# Nanobody substitutions against an octanoyltransferase

The target is octanoyltransferase from Paramagnetospirillum magneticum.

Target sequence: MNYPVEWRISDSPVDYPQAIAAMEERVAAIRAGTAPELVWLLEHPPLYSAGTSADPRDLVDPGRFPVYETGRGGQYTYHGPGQRVAYVLLDLKRRGADVRVYVCNLEEWLIRTLARFVVKGERRTGRVGIWVDRGGGREDKIAAIGVRVRHWVTFHGIALNVDPDLSHFEGIVPCGIREHGVTSLWDLGLTPTMDDVDCALMATFPEVFGAD

Starting nanobody, numbered sequentially along the chain: DVQLVESGGGLVQPGGSLRLSCAASGFTISTYVMGWFRQAPGKEREFIGAILGSGGFPYYAISERGRFTISRDNSKNTLYLQMNSLRPEDTAVYYCAALHLRNRTFIGFLNADYWGQGTLVTVSS

The two are predicted to dock like this:
């Protein structure tokens, strides 16, 4: 079964409330059958977001960046320049209507994308997101996953660390996990551009979401 | 003055190989996603695969994986399609296209910025 998906790429950082409003509008249009499914590639200015499971104690430096409370699943995360955000708006009724399978597919999409750069991204039981083994028992998060579903249409999605300022994560305890760090493609010693990453995301998306 | 020109088409026997070229002028392929398409008589244009012009890896339509290889040579500003194990069903006009990704919305190459005029490949004994 072939599901044509619209892609949008924004070069300039997108204001977070504007992105939320745009996603909600597209979710309604997808549900109404008046717009196609969407994958939106963007960056945000620096911010912290709080998901539905966020613990206020995990906001370590509340004055550092604007803080937004959201309806997505999960805890605190950071968005800012150098992090590729992919907002994924799919109609799950056409795709098996299973949110857990959908989240597993987002994980697989990230794992395959990272593999294109010879980076082994891994799932971890009890820890949302995609992790990289740094050796010596150290594991660092390279990508975050947070989803919301309204009337079986998804929104929010993934955030992949390409070359963000990792010190900005110091204002939160990311996803509530204090004993593990964060990393990025550039922190791992690679130098892909956003175009390289976008092409990897586009190439691997149909391998995961385009199968019948 | 932007142009994509395909070449290397012709008559080839079943099981044979052919290499197509797509020479770009008026722009640098290194900033585009470059794709290959074909159109058999009486059929719609079919995606074969694509590659980011600056480097990286090609990706292919599921049905074409294994027989065709996409590559590029940025010093010649040229995209290539290597076709092996050709079958009569591969008879088509082959096109290249360029899609600039930045600051836009698209559904694949439907929104490509440039198309070549095509080169005919005929697979017949």
């Amino acid at each position: 079964m072939n599901y044509p998906v619209e892609w949008r790429i924004s070069d300039s950082p997108v204001d977070y409330p504007q992105a939320i409003a745009a996603m909600e509008e597209r979710v309604a249009a997808i549900r109404a059958g008046t717009a196609p499914e969407l994958v939106w590639l963007l960056e945000h200015p620096p911010l912290y977001s709080a998901g539905t499971s966020a613990d206020p104690r995990d906001l370590v430096d509340p004055g550092r960046f604007p803080v937004y409370e959201t309806g997505r699943g999960g805890q605190y995360t950071y968005h800012g320049p150098g992090q590729r955000v992919a907002y994924v708006l799919l109609d799950l009724k056409r795709r098996g209507a299973d949110v857990r399978v959908y989240v597993c597919n987002l994980e697989e999409w990230l794992i395959r994308t990272l593999a294109r750069f010879v980076v082994k991204g891994e799932r971890r039981t009890g820890r949302v997101g995609i992790w990289v083994d740094r050796g010596g028992g150290r594991e660092d998060k390279i990508a975050a996953i947070g989803v919301r579903v309204r009337h079986w249409v998804t929104f929010h999605g993934i955030a992949l660390n390409v070359d963000p300022d990792l010190s900005h994560f110091e204002g939160i305890v990311p996803c509530g996990i204090r004993e593990h760090g964060v990393t990025s493609l550039w922190d791992l010693g690679l130098t892909p551009t956003m175009d390289d990453v976008d092409c990897a995301l586009m190439a691997t998306f149909p391998e995961v979401f385009g199968a019948d | 003055d932007v142009q994509l020109v395909e070449s290397g088409g012709g008559l080839v026997q079943p099981g044979g190989s052919l290499r197509l070229s797509c020479a770009a002028s008026g722009f640098t392929i290194s900033t585009y996603v470059m794709g290959w398409f074909r159109q058999a008589p009486g059929k719609e244009r079919e995606f074969i695969g694509a590659i980011l012009g600056s480097g990286g890896f090609p990706y292919y339509a599921i049905s074409e994986r294994g027989r065709f290889t996409i590559s590029r040579d940025n010093s010649k500003n040229t995209l290539y399609l290597q076709m092996n194990s050709l079958r009569p069903e591969d008879t088509a006009v082959y096109y290249c296209a360029a899609l600039h990704l930045r600051n836009r919305t698209f559904i694949g190459f439907l929104n490509a910025d440039y198309w070549g005029q095509g080169t005919l490949v005929t697979v017949s004994s």

All structures and binding effects described here come from computation, not from measurement.

## 1. R102E

What happens when R102E reverses a charge in the binder's CDR3?

Result: Predicted affinity is far lower, and the starting design remains the template. R102 forms salt bridges with target D11 and D195, whereas the mutant cannot be placed reliably on the target. Those two aspartates probably repel a glutamate.

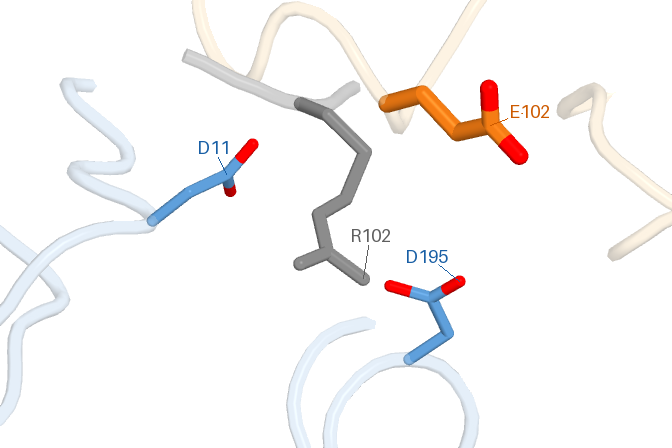
R102E is overlaid on the template's pose, with the old side chain gray, the new one orange and target D11 and D195 blue. Here and below, any dashes link polar atoms that lie close in one sampled model; the text goes by what most predictions agree on, which may be fewer bonds.

## 2. G55R

How does CDR2 respond to G55R, which puts a long, positive side chain where there was none?

Result: Computed binding goes up sharply, and this mutant becomes the template. Glycine has no steady partner, but arginine lies against target F117, P192 and D196 and forms a salt bridge with D196. Binder S54 also gains a hydrogen bond to that aspartate. Reach and complementary charge likely both help.

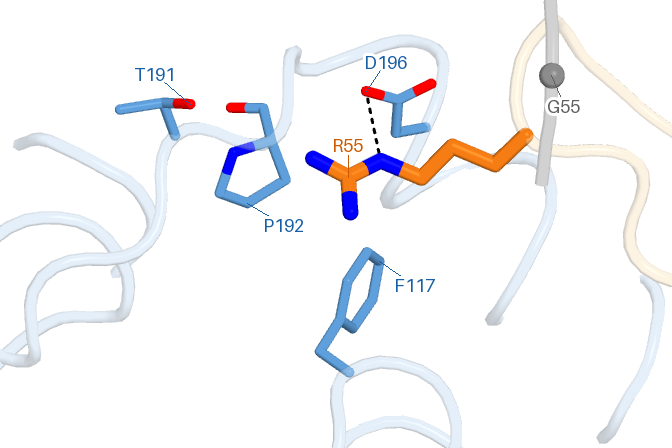
G55R is shown with target F117, T191, P192 and D196.

## 3. F57P

What does trading an aromatic ring for proline, F57P, do in CDR2?

Result: Predicted affinity is about the same, so the template keeps F57. Its ring rests on target R116, F117, C199 and A200. Proline gives up that packing but makes a backbone hydrogen bond to R116, which, with shifts in contacts elsewhere, may offset the loss.

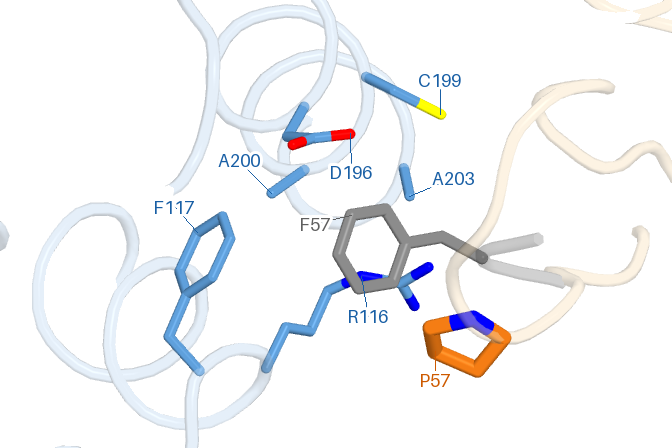
F57P is shown with target R116, F117, C199 and A200.

## 4. T105E

What follows when T105E adds a negative charge to CDR3?

Result: Computed binding goes down steeply, and T105 stays. Threonine sits against E6 on a target strand, while the mutant has no dependable bound arrangement. A plausible cause is repulsion between the new glutamate and target E6.

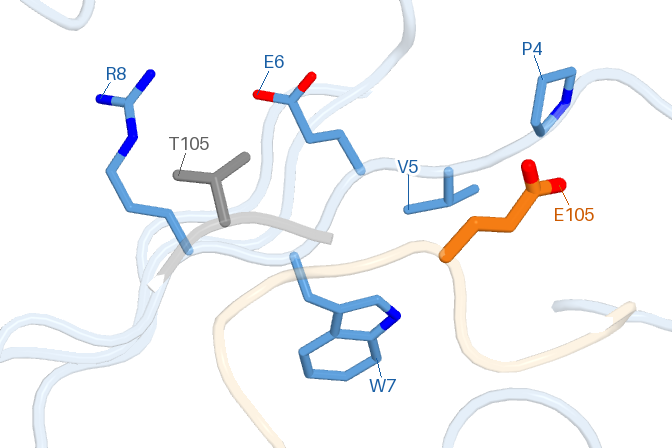
T105E is overlaid on the template's pose beside target P4, V5, E6, W7 and R8.

## 5. N103Y

How does an aromatic ring compare with a small amide in the CDR3 substitution N103Y?

Result: The mutant's predicted affinity is much lower, and the template is unchanged. N103 hydrogen-bonds to target D11 through its own backbone and also bonds to the backbone of D11. Tyrosine still touches D11 but loses this bonding, and binder F106 loses contact with target I9. The ring seems to fit this polar site poorly.

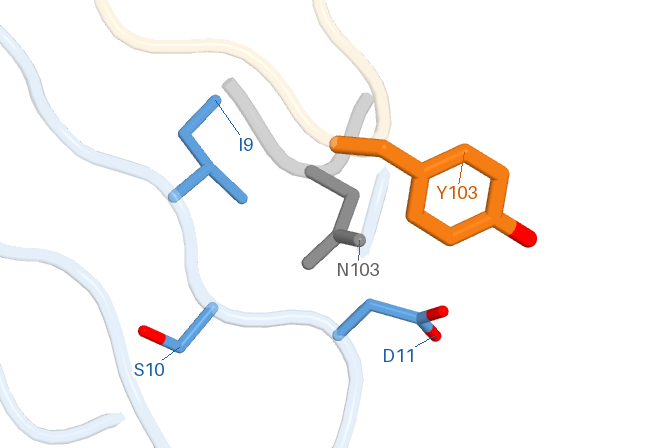
N103Y is shown with target I9, S10 and D11.

## 6. G108W

What if the smallest residue gives way to the largest, with G108W in CDR3?

Result: Predicted affinity is higher, and W108 joins the template. Where glycine has no lasting contact, tryptophan meets M202 on a target helix, and binder F109 now reaches target P206. The added hydrophobic packing appears to outweigh contacts lost by binder Y59 and I62.

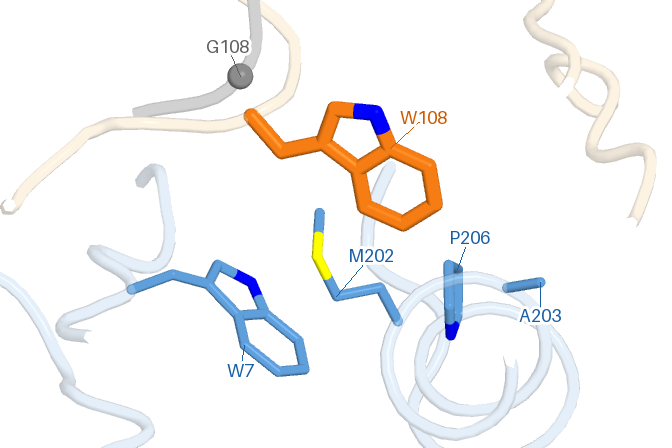
G108W is shown with target W7, M202, A203 and P206.

## 7. R55A

What does trimming a CDR2 side chain to a methyl group, R55A, do?

Result: Computed binding goes down a long way, so R55 is retained. Alanine only grazes target D196, without the salt bridge or the packing on target F117 and P192. Both glycine and alanine fare much worse than arginine here, which suggests a need for its length, its charge or both.

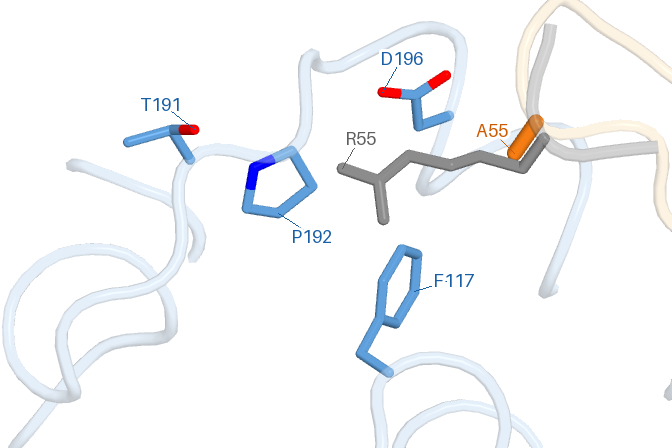
R55A is shown with target F117, T191, P192 and D196.

## 8. N111D

What is the effect of turning an amide into an acid with N111D in CDR3?

Result: Computed binding goes up, and D111 is carried forward. Neither residue touches the target consistently. Elsewhere, binder Y59 gains packing on target A203, and binder R102 on target D11, though R102 also comes near the like charge of target R84. The contacts give no clear explanation, and the effect may be indirect.

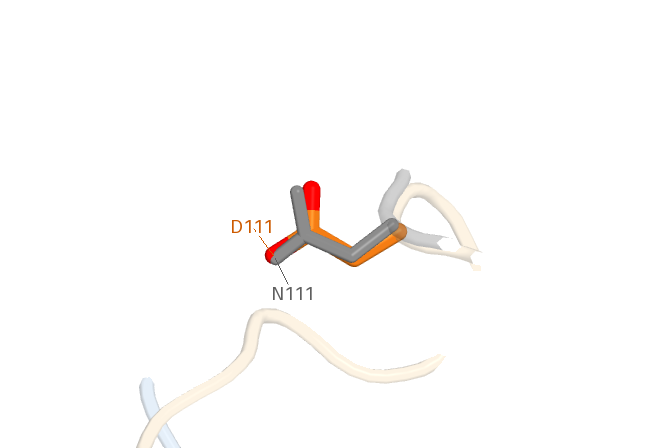
N111D is shown with no target residue near enough to draw.

## 9. P58T

How does the design fare when P58T removes a proline from CDR2?

Result: The substitution gives higher predicted affinity and enters the template. Proline only brushes target R116 and A203, whereas threonine makes a backbone hydrogen bond to R116. Binder I107 also gains contact with target E6. Releasing proline's ring constraint may let the backbone settle into a better position.

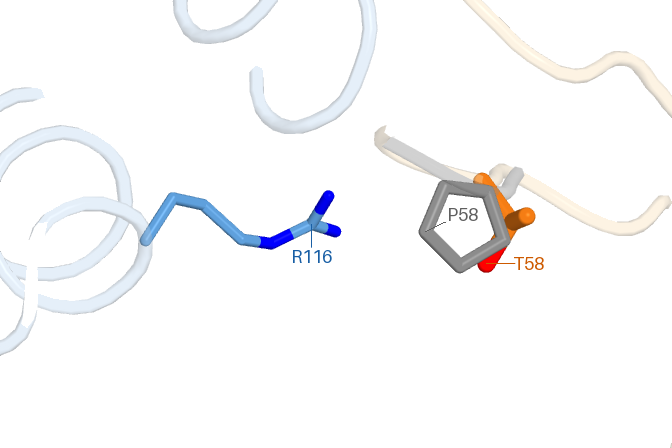
P58T is shown with target R116.

## 10. F106H

What happens when F106H exchanges one ring for another in CDR3?

Result: Predicted affinity is far lower, and F106 remains. Phenylalanine nestles against target W7, I9 and M202. Histidine keeps the backbone hydrogen bond and packing with W7 but loses I9 and M202, while binder R102 and N103 lose some contacts with target D11. A smaller, more polar ring probably fills this hydrophobic patch poorly.

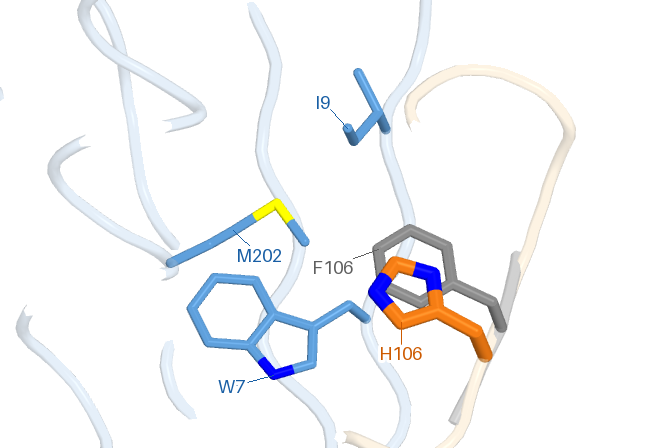
F106H is shown with target W7, I9 and M202.

## 11. S54H

What comes of enlarging a CDR2 serine with S54H?

Result: Computed binding is essentially unchanged, and the template keeps serine. S54 hydrogen-bonds to target D196, which histidine hardly reaches. The bond seems to contribute little, perhaps because binder R55 already engages that aspartate.

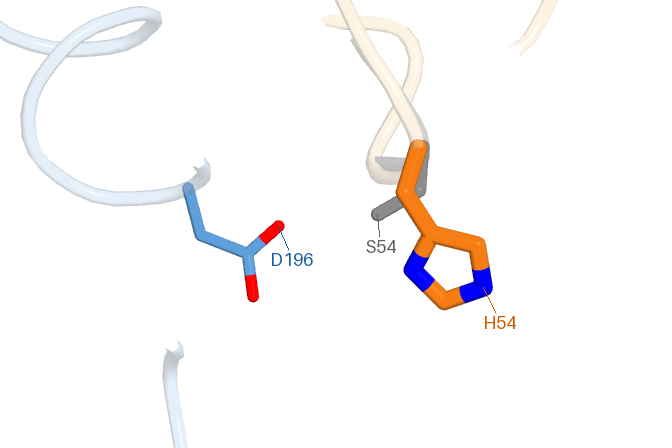
S54H is shown with target D196.

## 12. S54G

And what if S54G removes that side chain altogether?

Result: Predicted affinity again holds about level, and S54 stays. Glycine also loses the hydrogen bond and makes only glancing contact with target D196. With a larger and a smaller residue both tolerated, this position looks permissive.

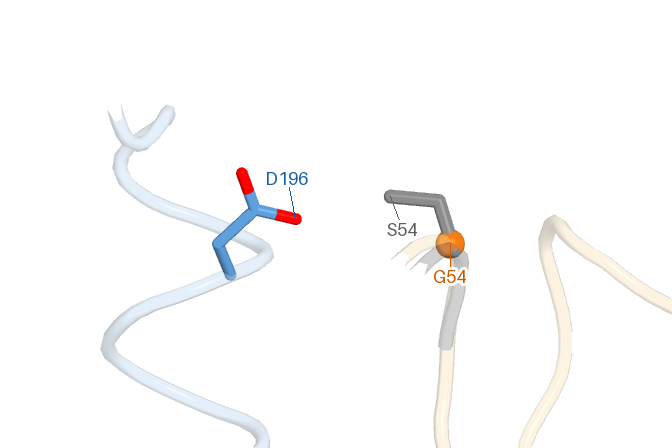
S54G is shown with target D196.

## 13. F106D

How does CDR3 respond to the short, acidic side chain of F106D?

Result: Computed binding goes down drastically, leaving the template as it is. In place of phenylalanine's fit against target W7, I9 and M202, no trustworthy complex emerges. Burying a charge among nonpolar groups is costly, and together with F106H this points to a need for hydrophobic bulk.

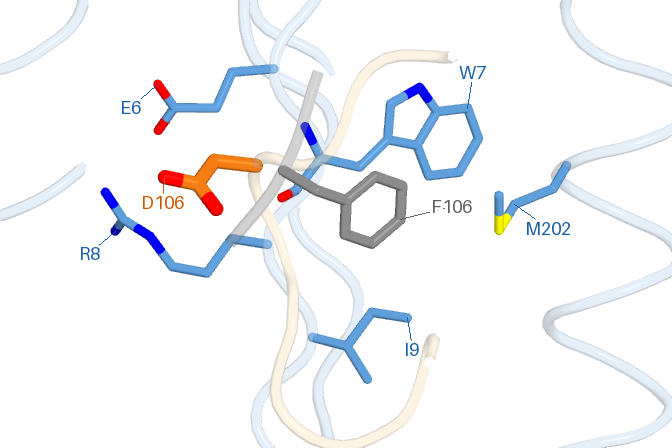
F106D is overlaid on the template's pose beside target E6, W7, R8, I9 and M202.

## 14. L52W

What does a larger hydrophobic residue, L52W, do in CDR2?

Result: Predicted affinity is much lower, so L52 is kept. Both residues lie on target helix residues C199, M202 and A203, and tryptophan even adds a hydrogen bond to the C199 backbone. Among other shifts, however, binder Y59 loses its packing on target E207, and binder R102 on target D195. The bulky ring may displace the surrounding interface.

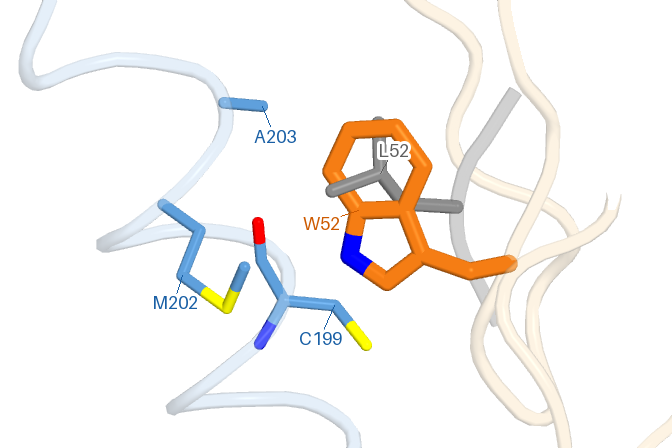
L52W is shown with target C199, M202 and A203.

## 15. L52F

What about L52F, intermediate in size between leucine and tryptophan?

Result: Computed binding goes down, though less severely, and leucine stays. Phenylalanine covers the same target residues, C199, M202 and A203. Binder W108 gains contact with target P206 but loses the hydrogen bond it makes in the template to the backbone of target M202. The penalty grows with size, suggesting limited room.

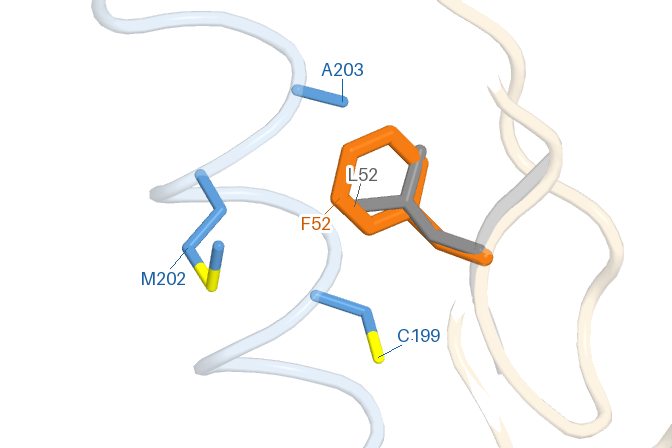
L52F is shown with target C199, M202 and A203.

## 16. W108N

What follows when W108N puts a small polar residue in CDR3?

Result: This mutant has far lower predicted affinity and is set aside. W108 packs against target W7 and M202 and bonds to the M202 backbone, while asparagine finds no steady partner. Binder F109 shifts from target P206 to M202, apparently without making up the loss. As the comparison with glycine also implies, the large ring seems to matter.

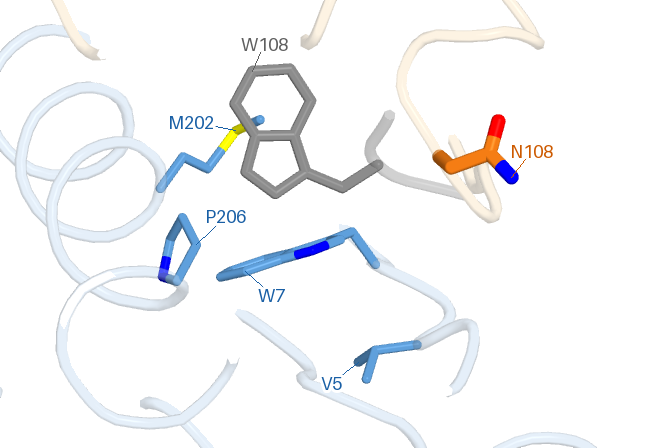
W108N is shown with target V5, W7, M202 and P206.

## 17. Y59K

How does exchanging a ring for a positive charge, Y59K, affect CDR2?

Result: Predicted affinity is lower, and Y59 remains. Tyrosine leans on target P206 and E207. Lysine keeps only P206 and forms no salt bridge with E207, despite the opposite charge. Binder L52 and W108 lose contacts too, so tyrosine may support the neighboring packing.

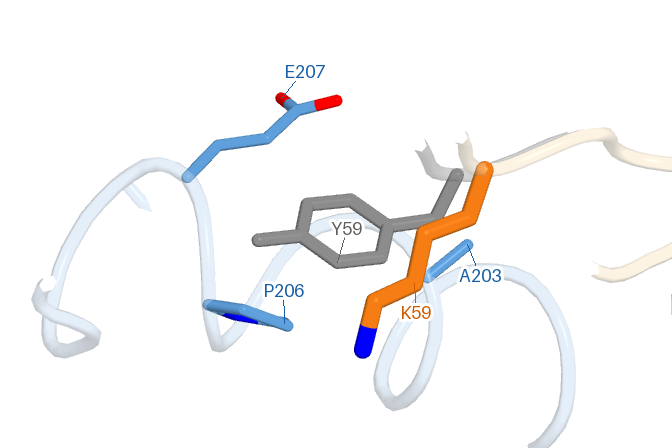
Y59K is shown with target A203, P206 and E207.

## 18. N103L

What happens when N103L swaps a CDR3 amide for a nonpolar group of similar size?

Result: Computed binding goes down greatly, and N103 is retained. Asparagine pairs backbone to backbone with target I9 and hydrogen-bonds with target D11, whereas leucine holds no stable contact. Binder R102 loses its salt bridge to D11, although binder R104 gains one. Since tyrosine also fares badly, asparagine's hydrogen bonding probably helps position this loop.

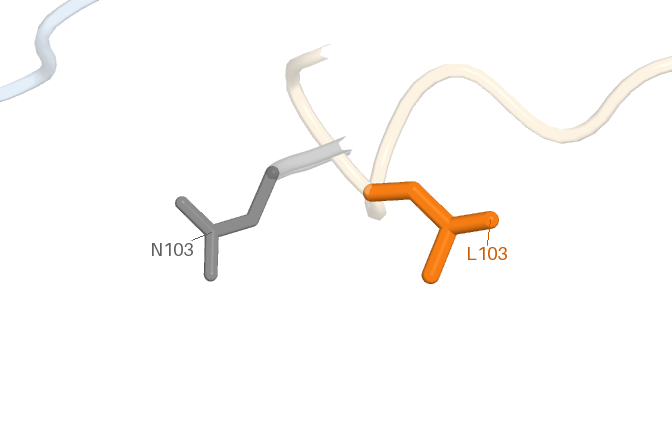
N103L is shown with the old binder overlaid on the new pose and no target residue near enough to draw.

## The best design and what the target favors

The highest-ranked variant carries G55R, P58T, G108W and N111D, and its predicted affinity is far higher than that of the starting design.

Final sequence: DVQLVESGGGLVQPGGSLRLSCAASGFTISTYVMGWFRQAPGKEREFIGAILGSRGFTYYAISERGRFTISRDNSKNTLYLQMNSLRPEDTAVYYCAALHLRNRTFIWFLDADYWGQGTLVTVSS

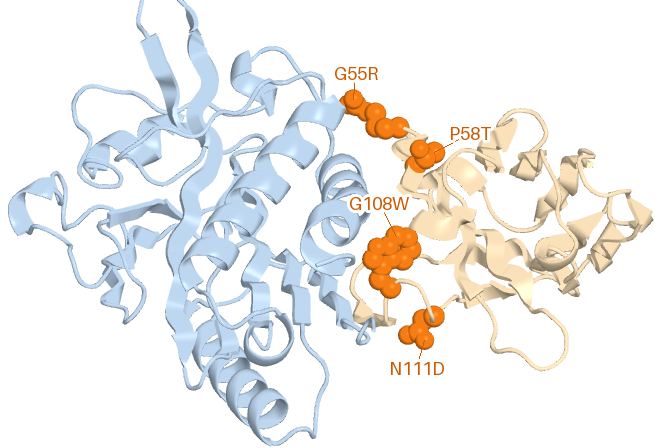
The final complex is shown with the target pale blue, the binder pale orange and the side chains that differ from the start as orange spheres.

The predictions favor a CDR3 whose backbone pairs with the target strand at W7 and I9, with asparagine at binder position 103 to hydrogen-bond to target D11. They favor large aromatic residues at binder positions 106 and 108, over the hydrophobic patch around target W7 and M202. Along the target helix, they prefer the moderate size of binder L52 and the ring of binder Y59. Arginines suit the acidic sites: binder R55 meets target D196, and binder R102 meets target D11, D195 and D198.

In the binder, T58 is preferred to proline and D111 to asparagine, the latter for unclear reasons, while positions 54 and 57 tolerate the substitutions tried. The predictions argue against acidic residues at 102, 105 or 106, smaller polar residues at 106 or 108, very small residues at 55, aromatic bulk at 52, lysine at 59, and leucine or tyrosine at 103.